Scientist: The target is an ArsR/SmtB family transcription factor from Actinomycetes: MSTAADRAELAPAAAAARVDVVLAALAEPVRRRLLEHLGGAERAAGELVAAAADEFGISQPATSQHLRVLREAGVVVVRTDGPRRLYRVEPQGLSVVEGWLARFLDPFAQPLDALETELVRGRRDRRRGAQRSTGGTEATGT

The starting antibody Fv, numbered sequentially along each chain, is: VH: QVQLQESGPGLVKPSQTLSLTCSFSGFSLDTDDVSVGWIRQPSGKGLEWLAHIYWDDKKVYNPSLKSRLTISKDTSKNQVSLKITSVTAADTAVYFCARNIEAWSAFDSWGQGTLVTVSS VL: DIQMTQSTSSLSASVGDRVTITCRASQSIEKELNWYQQKPGKAVKLLIYWASSLQSGVPSRFSGSGSGTDYTLTISSLQQEDFATYFCQQQYPYPLTFGQGTKLEIK

Modelled complex:
């Protein structure tokens, strides 16, 4: 098995890979429009294919490929009802990008400097009172 | 380009098993979200859907024929097979295989069909 | 099972005519209806899916409409190559069923 340092490196790389997959799925305008057609509802794939053909002039195979990219990225889920395939948005699939974006949109977020890295925080749990004076301190702009 | 071609025995005696093969190219029943179905047409009559097989090996049969039908696939050979047991003259028809992208969208590519005659 | 009825088995028409072919479902199918063209010696061709969406490569003179139980295929200006048999097909639920066909013949 990997060392603890190796596991730590893989965890950030794995999280970045998930963000990359979801962002790639959302980069295509057709795929974003398909999500908008779904909205908060469950839609048959035939309805989605027809909407994409009407709006973008793309074929059934092309639309099915877009739906597959969304499904493999975890952004939509599908269930079967007889010959129907019913799609809906999977909000939990989007959460990795939402969480990533939130790091930059929250004016009170302190990812690295004011409250320290995870390592420094661990040391400071027992010294929380003493560390109060330095307060996130020199690591800030650092 | 997508192509499908049916092959079958041409002539089958009553009570025998009819075996049909659909050979296809231009798509993968393994990795694409597709299915392959069988449809038949008796001379001068309409179309009758028989069965589907999906990329994930799910199989669906026309209930009126289900006890006599077996559909299977060999994805390494790009083939789908249909067997119909205990045939009668009513099974005389042109047999088509066709691709459906997503089960609900339609049969968007068809083979040319193969005639099967059941005659004693 | 859903029965699909094409009440007209044969139509005669001339090149340039506007032609309408009808299809009725025995119960509502919510636009899950396809149209196909069949010519002797050729593969069956998908024309329209989801009641009104034109399949790629199909000329724009073909159009579909309808909802509930009643559907139509329209050819706005008939061409020589359009003489064929036309089938409707419902896509939900199983078993999938076809209309008996409408043969479009040259007048």
């Amino acid at each position: 098995m990997s060392t603890a340092a190796d596991r730590a490196e893989l965890a950030p790389a794995a999280a970045a890979a998930r963000v990359d997959v979801v962002l790639a799925a959302l980069a295509e305008p057709v795929r974003r429009r398909l999500l908008e057609h779904l909205g908060g509802a469950e839609r048959a794939a035939g309805e989605l294919v027809a909407a994409a053909a009407d709006e973008f002039g793309i074929s059934q195979p092309a639309t099915s490929q877009h739906l597959r990219v969304l499904r493999e990225a975890g952004v939509v889920v599908v269930r079967t009802d007889g010959p129907r395939r019913l799609y809906r948005v999977e909000p939990q699939g989007l959460s990795v990008v939402e969480g990533w974006l939130a790091r930059f949109l929250d004016p009170f977020a302190q990812p690295l400097d004011a409250l320290e890295t995870e390592l420094v925080r661990g040391r400071r749990d027992r010294r929380r009172g003493a560390q109060r004076s330095t307060g996130g301190t020199e690591a800030t702009g650092t | 380009q997508v192509q499908l071609q049916e092959s079958g025995p041409g002539l089958v005696k009553p009570s025998q098993t009819l075996s049909l093969t659909c050979s296809f190219s231009g798509f993968s029943l393994d990795t694409d979200d597709v299915s392959v179905g069988w449809i038949r047409q008796p001379s001068g009559k309409g179309l009758e859907w028989l069965a589907h097989i999906y990329w994930d090996d799910k199989k669906v049969y026309n209930p009126s024929l289900k006890s006599r039908l077996t559909i299977s696939k060999d994805t390494s050979k790009n083939q789908v097979s249909l067997k119909i047991t205990s045939v009668t003259a009513a099974d005389t028809a042109v047999y088509f295989c066709a691709r459906n992208i997503e089960a609900w969208s339609a049969f968007d590519s068809w083979g040319q069909g193969t005639l099967v005659t059941v005659s004693s | 099972d859903i029965q699909m009825t094409q009440s007209t088995s044969s139509l005669s028409a001339s090149v340039g005519d506007r032609v309408t072919i009808t299809c009725r479902a025995s119960q509502s199918i919510e636009k899950e209806l396809n149209w196909y063209q069949q010519k002797p010696g050729k593969a069956v061709k998908l024309l329209i899916y989801w009641a009104s969406s034109l399949q790629s490569g199909v000329p724009s003179r073909f159009s579909g409409s309808g909802s509930g139980t009643d559907y139509t295929l329209t050819i706005s200006s008939l061409q020589q190559e359009d003489f064929a048999t036309y089938f409707c097909q419902q896509q939900y639920p199983y078993p999938l069923t076809f209309g008996q066909g409408t043969k479009l013949e040259i007048k």

All structures and binding outcomes here are computed predictions, not measurements.

Does the variant with VL Glu32Gln and Tyr94Phe outperform the starting design at binding?

Colleague: No, it is predicted to underperform. Gln removes the charge that lets VL Glu32 form a salt bridge with target Arg84, while Phe keeps the ring that VL Tyr94 rests against target Gly82 and Pro83. Charge loss is the likelier cause, but the variant cannot be placed reliably.

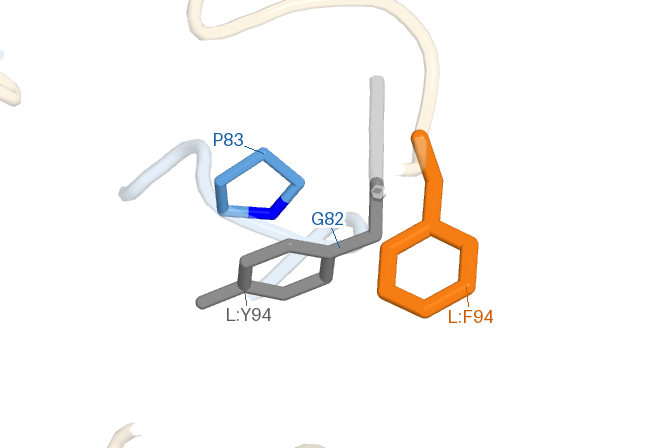
VL Tyr94Phe is overlaid on the earlier pose, with the old side chain gray, the new one orange, and target Gly82 and Pro83 blue. Throughout, dashed lines are the polar contacts of just the one model drawn; the text goes by what most predictions agree on, which may be fewer bonds.

Scientist: True or false: VH Asp33Lys with VL Tyr49Asn makes a weaker binder.

Colleague: True, predicted binding weakens. VH Asp33 pairs with target Arg71, which Lys would probably repel. Asn removes a framework ring lying against target Val49 and Gln60. Either could matter, and no dependable pose emerges.

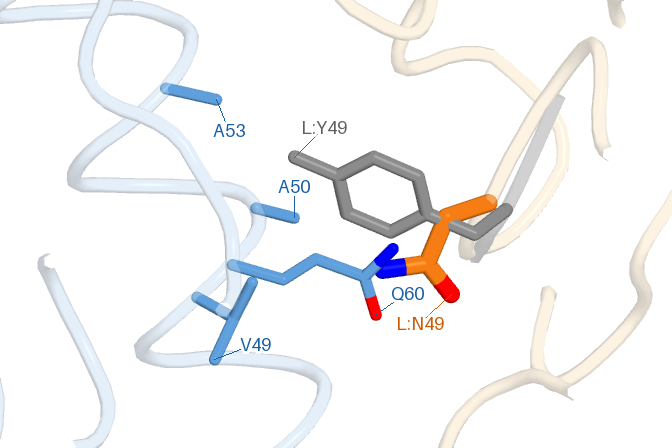
VL Tyr49Asn is overlaid on the earlier pose near target Val49 and Gln60.

Scientist: Relative to the running best, would VH Ile101Tyr with Trp104Tyr favor binding?

Colleague: No, predicted binding is about the same, so the start stays. In CDR-H3, position 101 loses its contact with target Pro61, while 104 moves from target Arg84 and Arg85 to Gln60. VH Glu102 gains packing against target Tyr87, perhaps offsetting the losses.

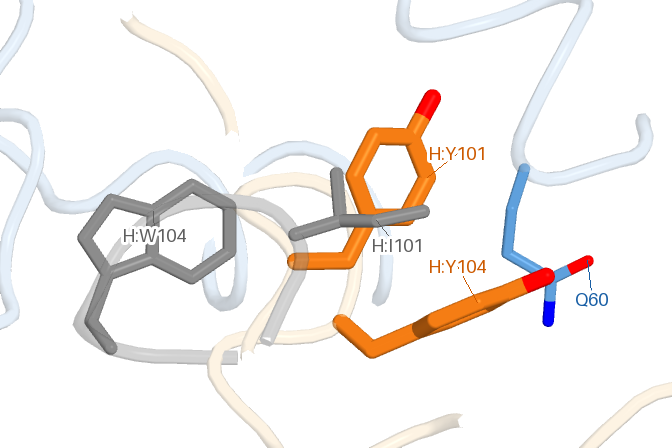
VH Ile101Tyr and Trp104Tyr appear with target Gln60, the old binder overlaid on the new pose.

Scientist: Does VH Ala106Arg with VL Ser53Arg outperform the running best?

Colleague: No, it underperforms in the prediction. VH Ala106 only grazes target Gln60, as VL Ser53 does target Ala50 and Asp54. Long, positive side chains may fit poorly there, but without a trustworthy pose the contacts cannot say.

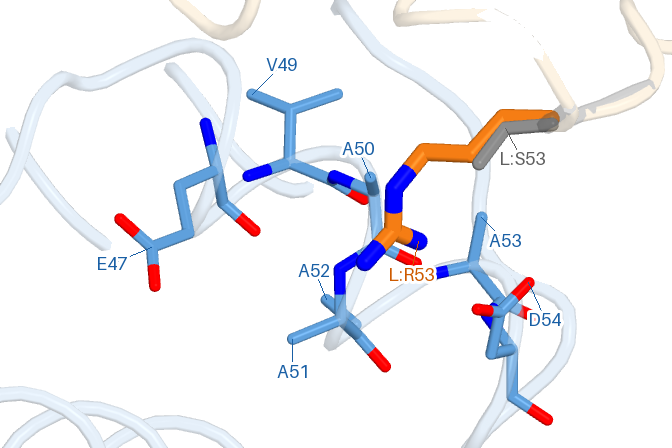
VL Ser53Arg is overlaid on the earlier pose near target Ala50 and Asp54.

Scientist: True or false: VH Thr31Phe with VL Leu96Met weakens binding.

Colleague: True, modelled binding is weaker. VH Thr31 makes a backbone hydrogen bond with target Arg68, and VL Leu96 sits against target Pro83. The variant's placement is uncertain, so I can only suggest that the bulky ring or the more flexible Met disturbs those contacts.

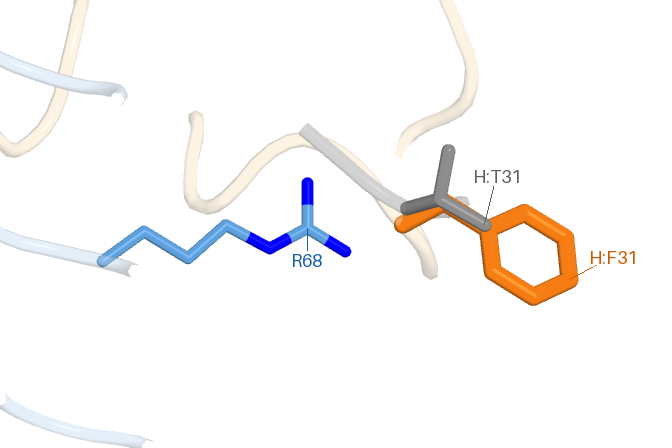
VH Thr31Phe is shown with target Arg68.

Scientist: Would VH Ala103Met with Trp104Leu favor binding over the running best?

Colleague: Yes, by a large predicted margin, and this becomes the running best. VH Ala103 only brushes target Pro83 and Arg85. Met nestles against target Ala45, Val49, Gln60, Ser64 and Tyr87, and its backbone hydrogen-bonds to that of target Gly46. VH position 104 leaves target Arg84 and Arg85 for Gln60.

VH Glu102 loses its bonds to target Arg85 and Tyr87. Burying a long nonpolar side chain plausibly outweighs that, though the two changes share the credit.

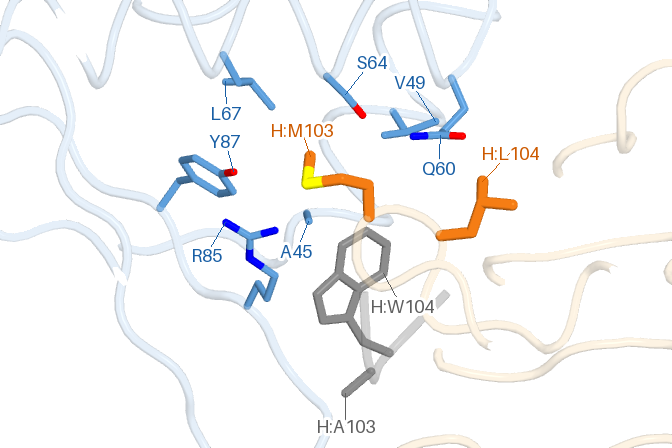
VH Ala103Met and Trp104Leu appear with target Ala45, Val49, Gln60, Ser64 and Tyr87, the old binder overlaid on the new pose.

Scientist: Does the VL Trp50Lys variant outperform that design?

Colleague: No, it is predicted to do far worse. In CDR-L2, Trp50 covers target Ala44, Gly46, Glu47 and Ala50, around the start of a helix. With Lys, no reliable pose remains. These mostly small residues seem to need a broad, flat partner more than a positive charge near Glu47.

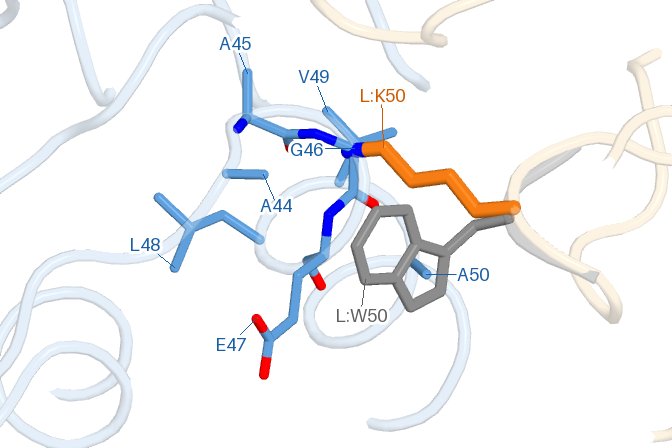
VL Trp50Lys is overlaid on the earlier pose beside target Ala44 through Ala50.

Scientist: True or false: VH Asp33Leu with VL Tyr49Pro makes a weaker binder.

Colleague: False; predicted binding barely shifts, and neither change is kept. VH position 33 just skims target Arg85 either way. Pro gives up VL Tyr49's packing against target Val49 and Ala50, suggesting that ring is dispensable here. VH Asp32 loses its salt bridge to target Arg85, but a new hydrogen bond from VH Ser105 to the target's Pro83 backbone may compensate.

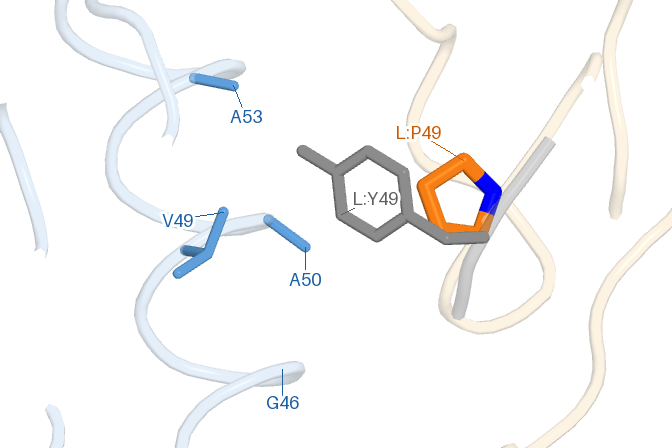
VL Tyr49Pro is shown with target Gly46, Val49, Ala50 and Ala53.

Scientist: Relative to the running best, would VH Asp33Glu with Ile101Asn favor binding?

Colleague: Yes, predicted binding improves, and both are carried forward. Where VH Asp33 hardly reaches target Arg85, the longer Glu forms a salt bridge with target Arg68. VH Asn101 replaces Ile's packing against target Gln60 with a hydrogen bond. Both look like better polar matches, though their effects are not separated.

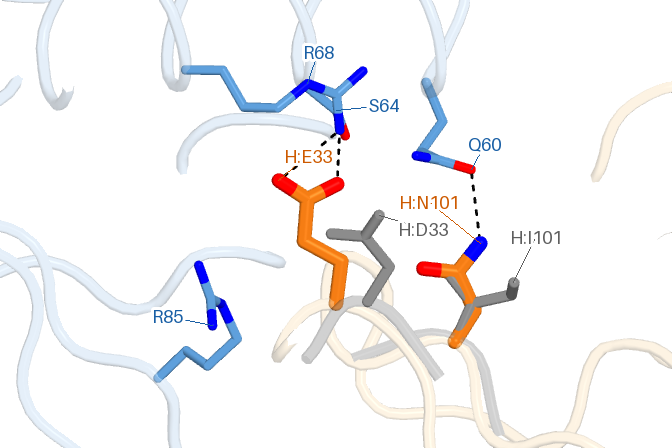
VH Asp33Glu and Ile101Asn are shown with target Gln60, Ser64, Arg68 and Arg85.

Scientist: Does VH Leu104Phe with VL Tyr92Ala outperform the running best?

Colleague: No, it is expected to bind less well. VL Tyr92 hydrogen-bonds to target Asp81 and lies against Asp81, Pro83 and Arg84, which Ala scarcely reaches. VH Phe104 still meets target Gln60, and salt bridges to target Arg71 and Arg85 pass from VH Asp32 to Glu33. The missing Tyr ring is a plausible cause.

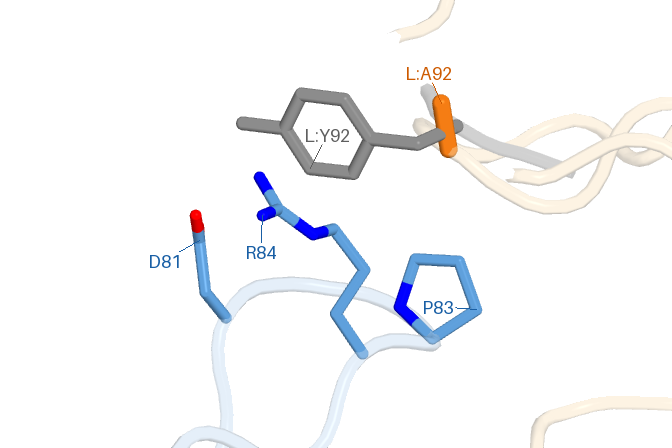
VL Tyr92Ala is shown with target Asp81, Pro83 and Arg84.

Scientist: True or false: VH Thr31Asp weakens binding.

Colleague: False, predicted binding strengthens, making this the running best. Neither residue holds a steady target contact here, although VH Met103 regains a contact with target Val49. The contacts explain little; attraction between a more acidic CDR-H1 and the target's arginines may contribute.

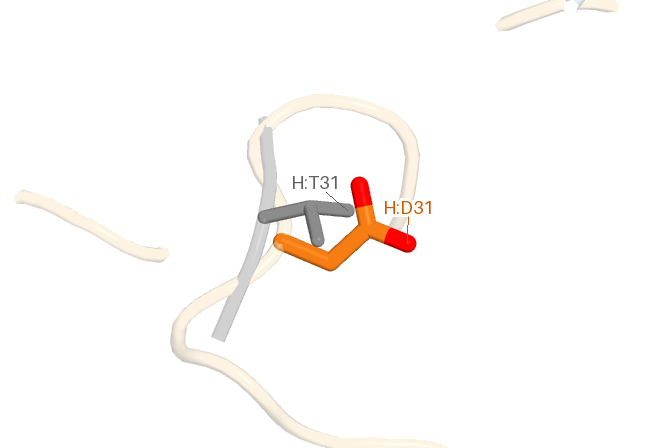
VH Thr31Asp is shown with no target residue close enough to draw.

Scientist: Would VH Asn100Gly with Met103Leu favor binding over that design?

Colleague: No, the pair strongly disfavors predicted binding. VH Leu103 keeps the backbone bond to target Gly46 and contact with Ala45, Ser64 and Tyr87, but loses Val49, Gln60 and Arg85. VH Glu33 gains a hydrogen bond to target Ser64. Branched Leu may lack Met's reach, and VH Gly100 may loosen the loop, though that position has no steady target contact either way.

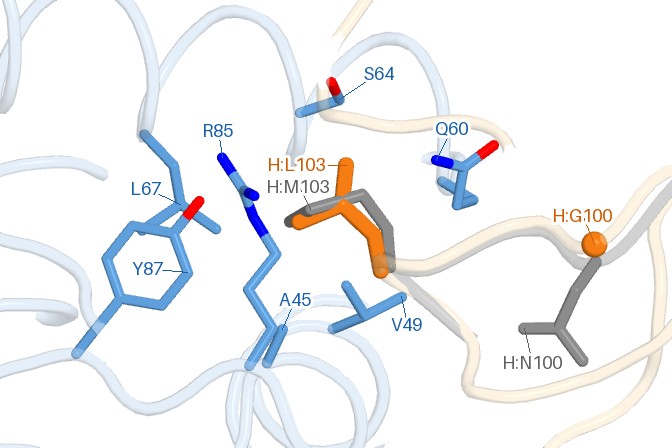
VH Asn100Gly and Met103Leu are shown with target Ala45, Val49, Gln60, Ser64, Arg85 and Tyr87.

Scientist: Does VL Pro93Ser with Tyr94Trp outperform the running best?

Colleague: Yes, it outperforms in the prediction, and both changes stay. VL position 93 still only grazes target Pro83, while Trp94 lays a larger ring on the same target Gly82 and Pro83. VL Gln91 now also meets Pro83, although VL Tyr92 lets go of target Asp81 and VL Glu32 loses packing against target Arg84. CDR-L3 may wrap this target loop more snugly.

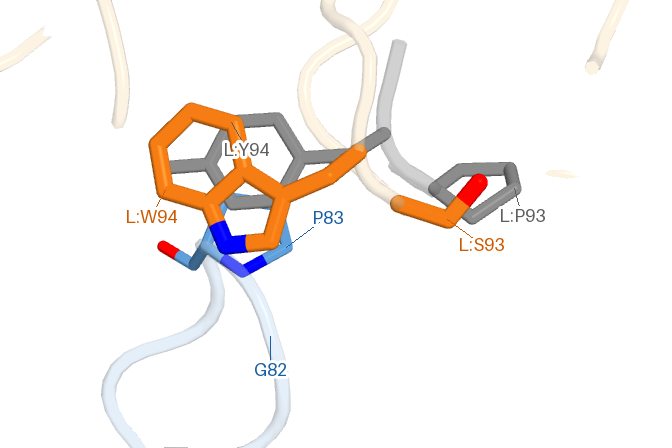
VL Pro93Ser and Tyr94Trp are shown with target Gly82 and Pro83.

Scientist: True or false: VL Ser53Phe with Gln91Tyr makes a weaker binder.

Colleague: True, computed binding weakens. VL Phe53 presses against target Ala50, which Ser only brushes, and VL Tyr91 keeps Gln's contact with target Pro83. These contacts do not explain the decline.

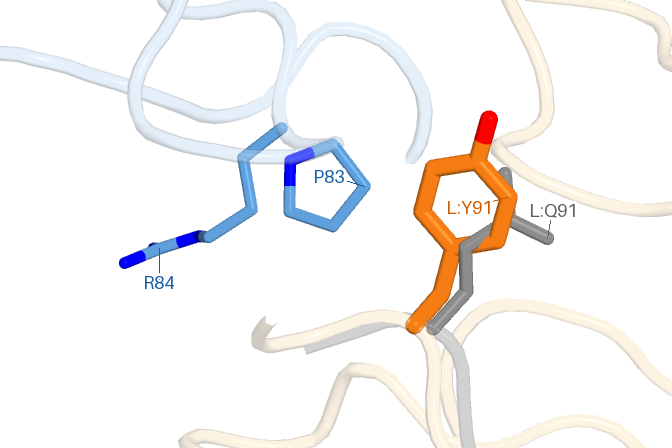
VL Gln91Tyr is shown with target Pro83 and Arg84.

Scientist: Which design ranks highest overall?

Colleague: The one carrying VH Thr31Asp, Asp33Glu, Ile101Asn, Ala103Met and Trp104Leu, with VL Pro93Ser and Tyr94Trp. Its interface is confidently modelled, and it is predicted to bind far better than the start: VH: QVQLQESGPGLVKPSQTLSLTCSFSGFSLDDDEVSVGWIRQPSGKGLEWLAHIYWDDKKVYNPSLKSRLTISKDTSKNQVSLKITSVTAADTAVYFCARNNEMLSAFDSWGQGTLVTVSS VL: DIQMTQSTSSLSASVGDRVTITCRASQSIEKELNWYQQKPGKAVKLLIYWASSLQSGVPSRFSGSGSGTDYTLTISSLQQEDFATYFCQQQYSWPLTFGQGTKLEIK

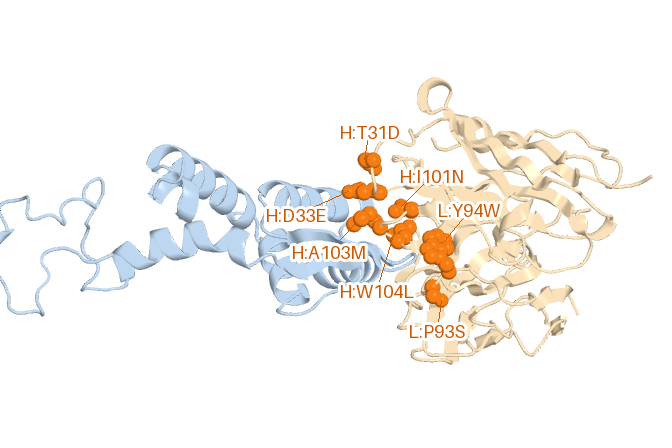
The final complex shows the target in pale blue and the binder in pale orange, with changed side chains as orange spheres.

Scientist: What does this target want from a binder?

Colleague: The predictions favor acids facing its arginines. In the final model, VH Asp31 and Glu33 pair with target Arg68, VH Asp32 with target Arg71 and Arg85, and VL Glu30 and Glu32 with target Arg84.

They also favor a long, flexible, nonpolar VH Met103 among target Ala45, Val49 and Tyr87, with polar VH Asn101 and aliphatic Leu104 at target Gln60. Broad rings suit VL 50 by target Gly46, VL 92 on target Arg84, and VL 94 on target Gly82 and Pro83.

The clearest thing to avoid is Lys in place of VL Trp50. Paired changes also caution, less directly, against Leu at VH 103, positive charge at VH 33, neutralizing VL Glu32 and trimming VL Tyr92.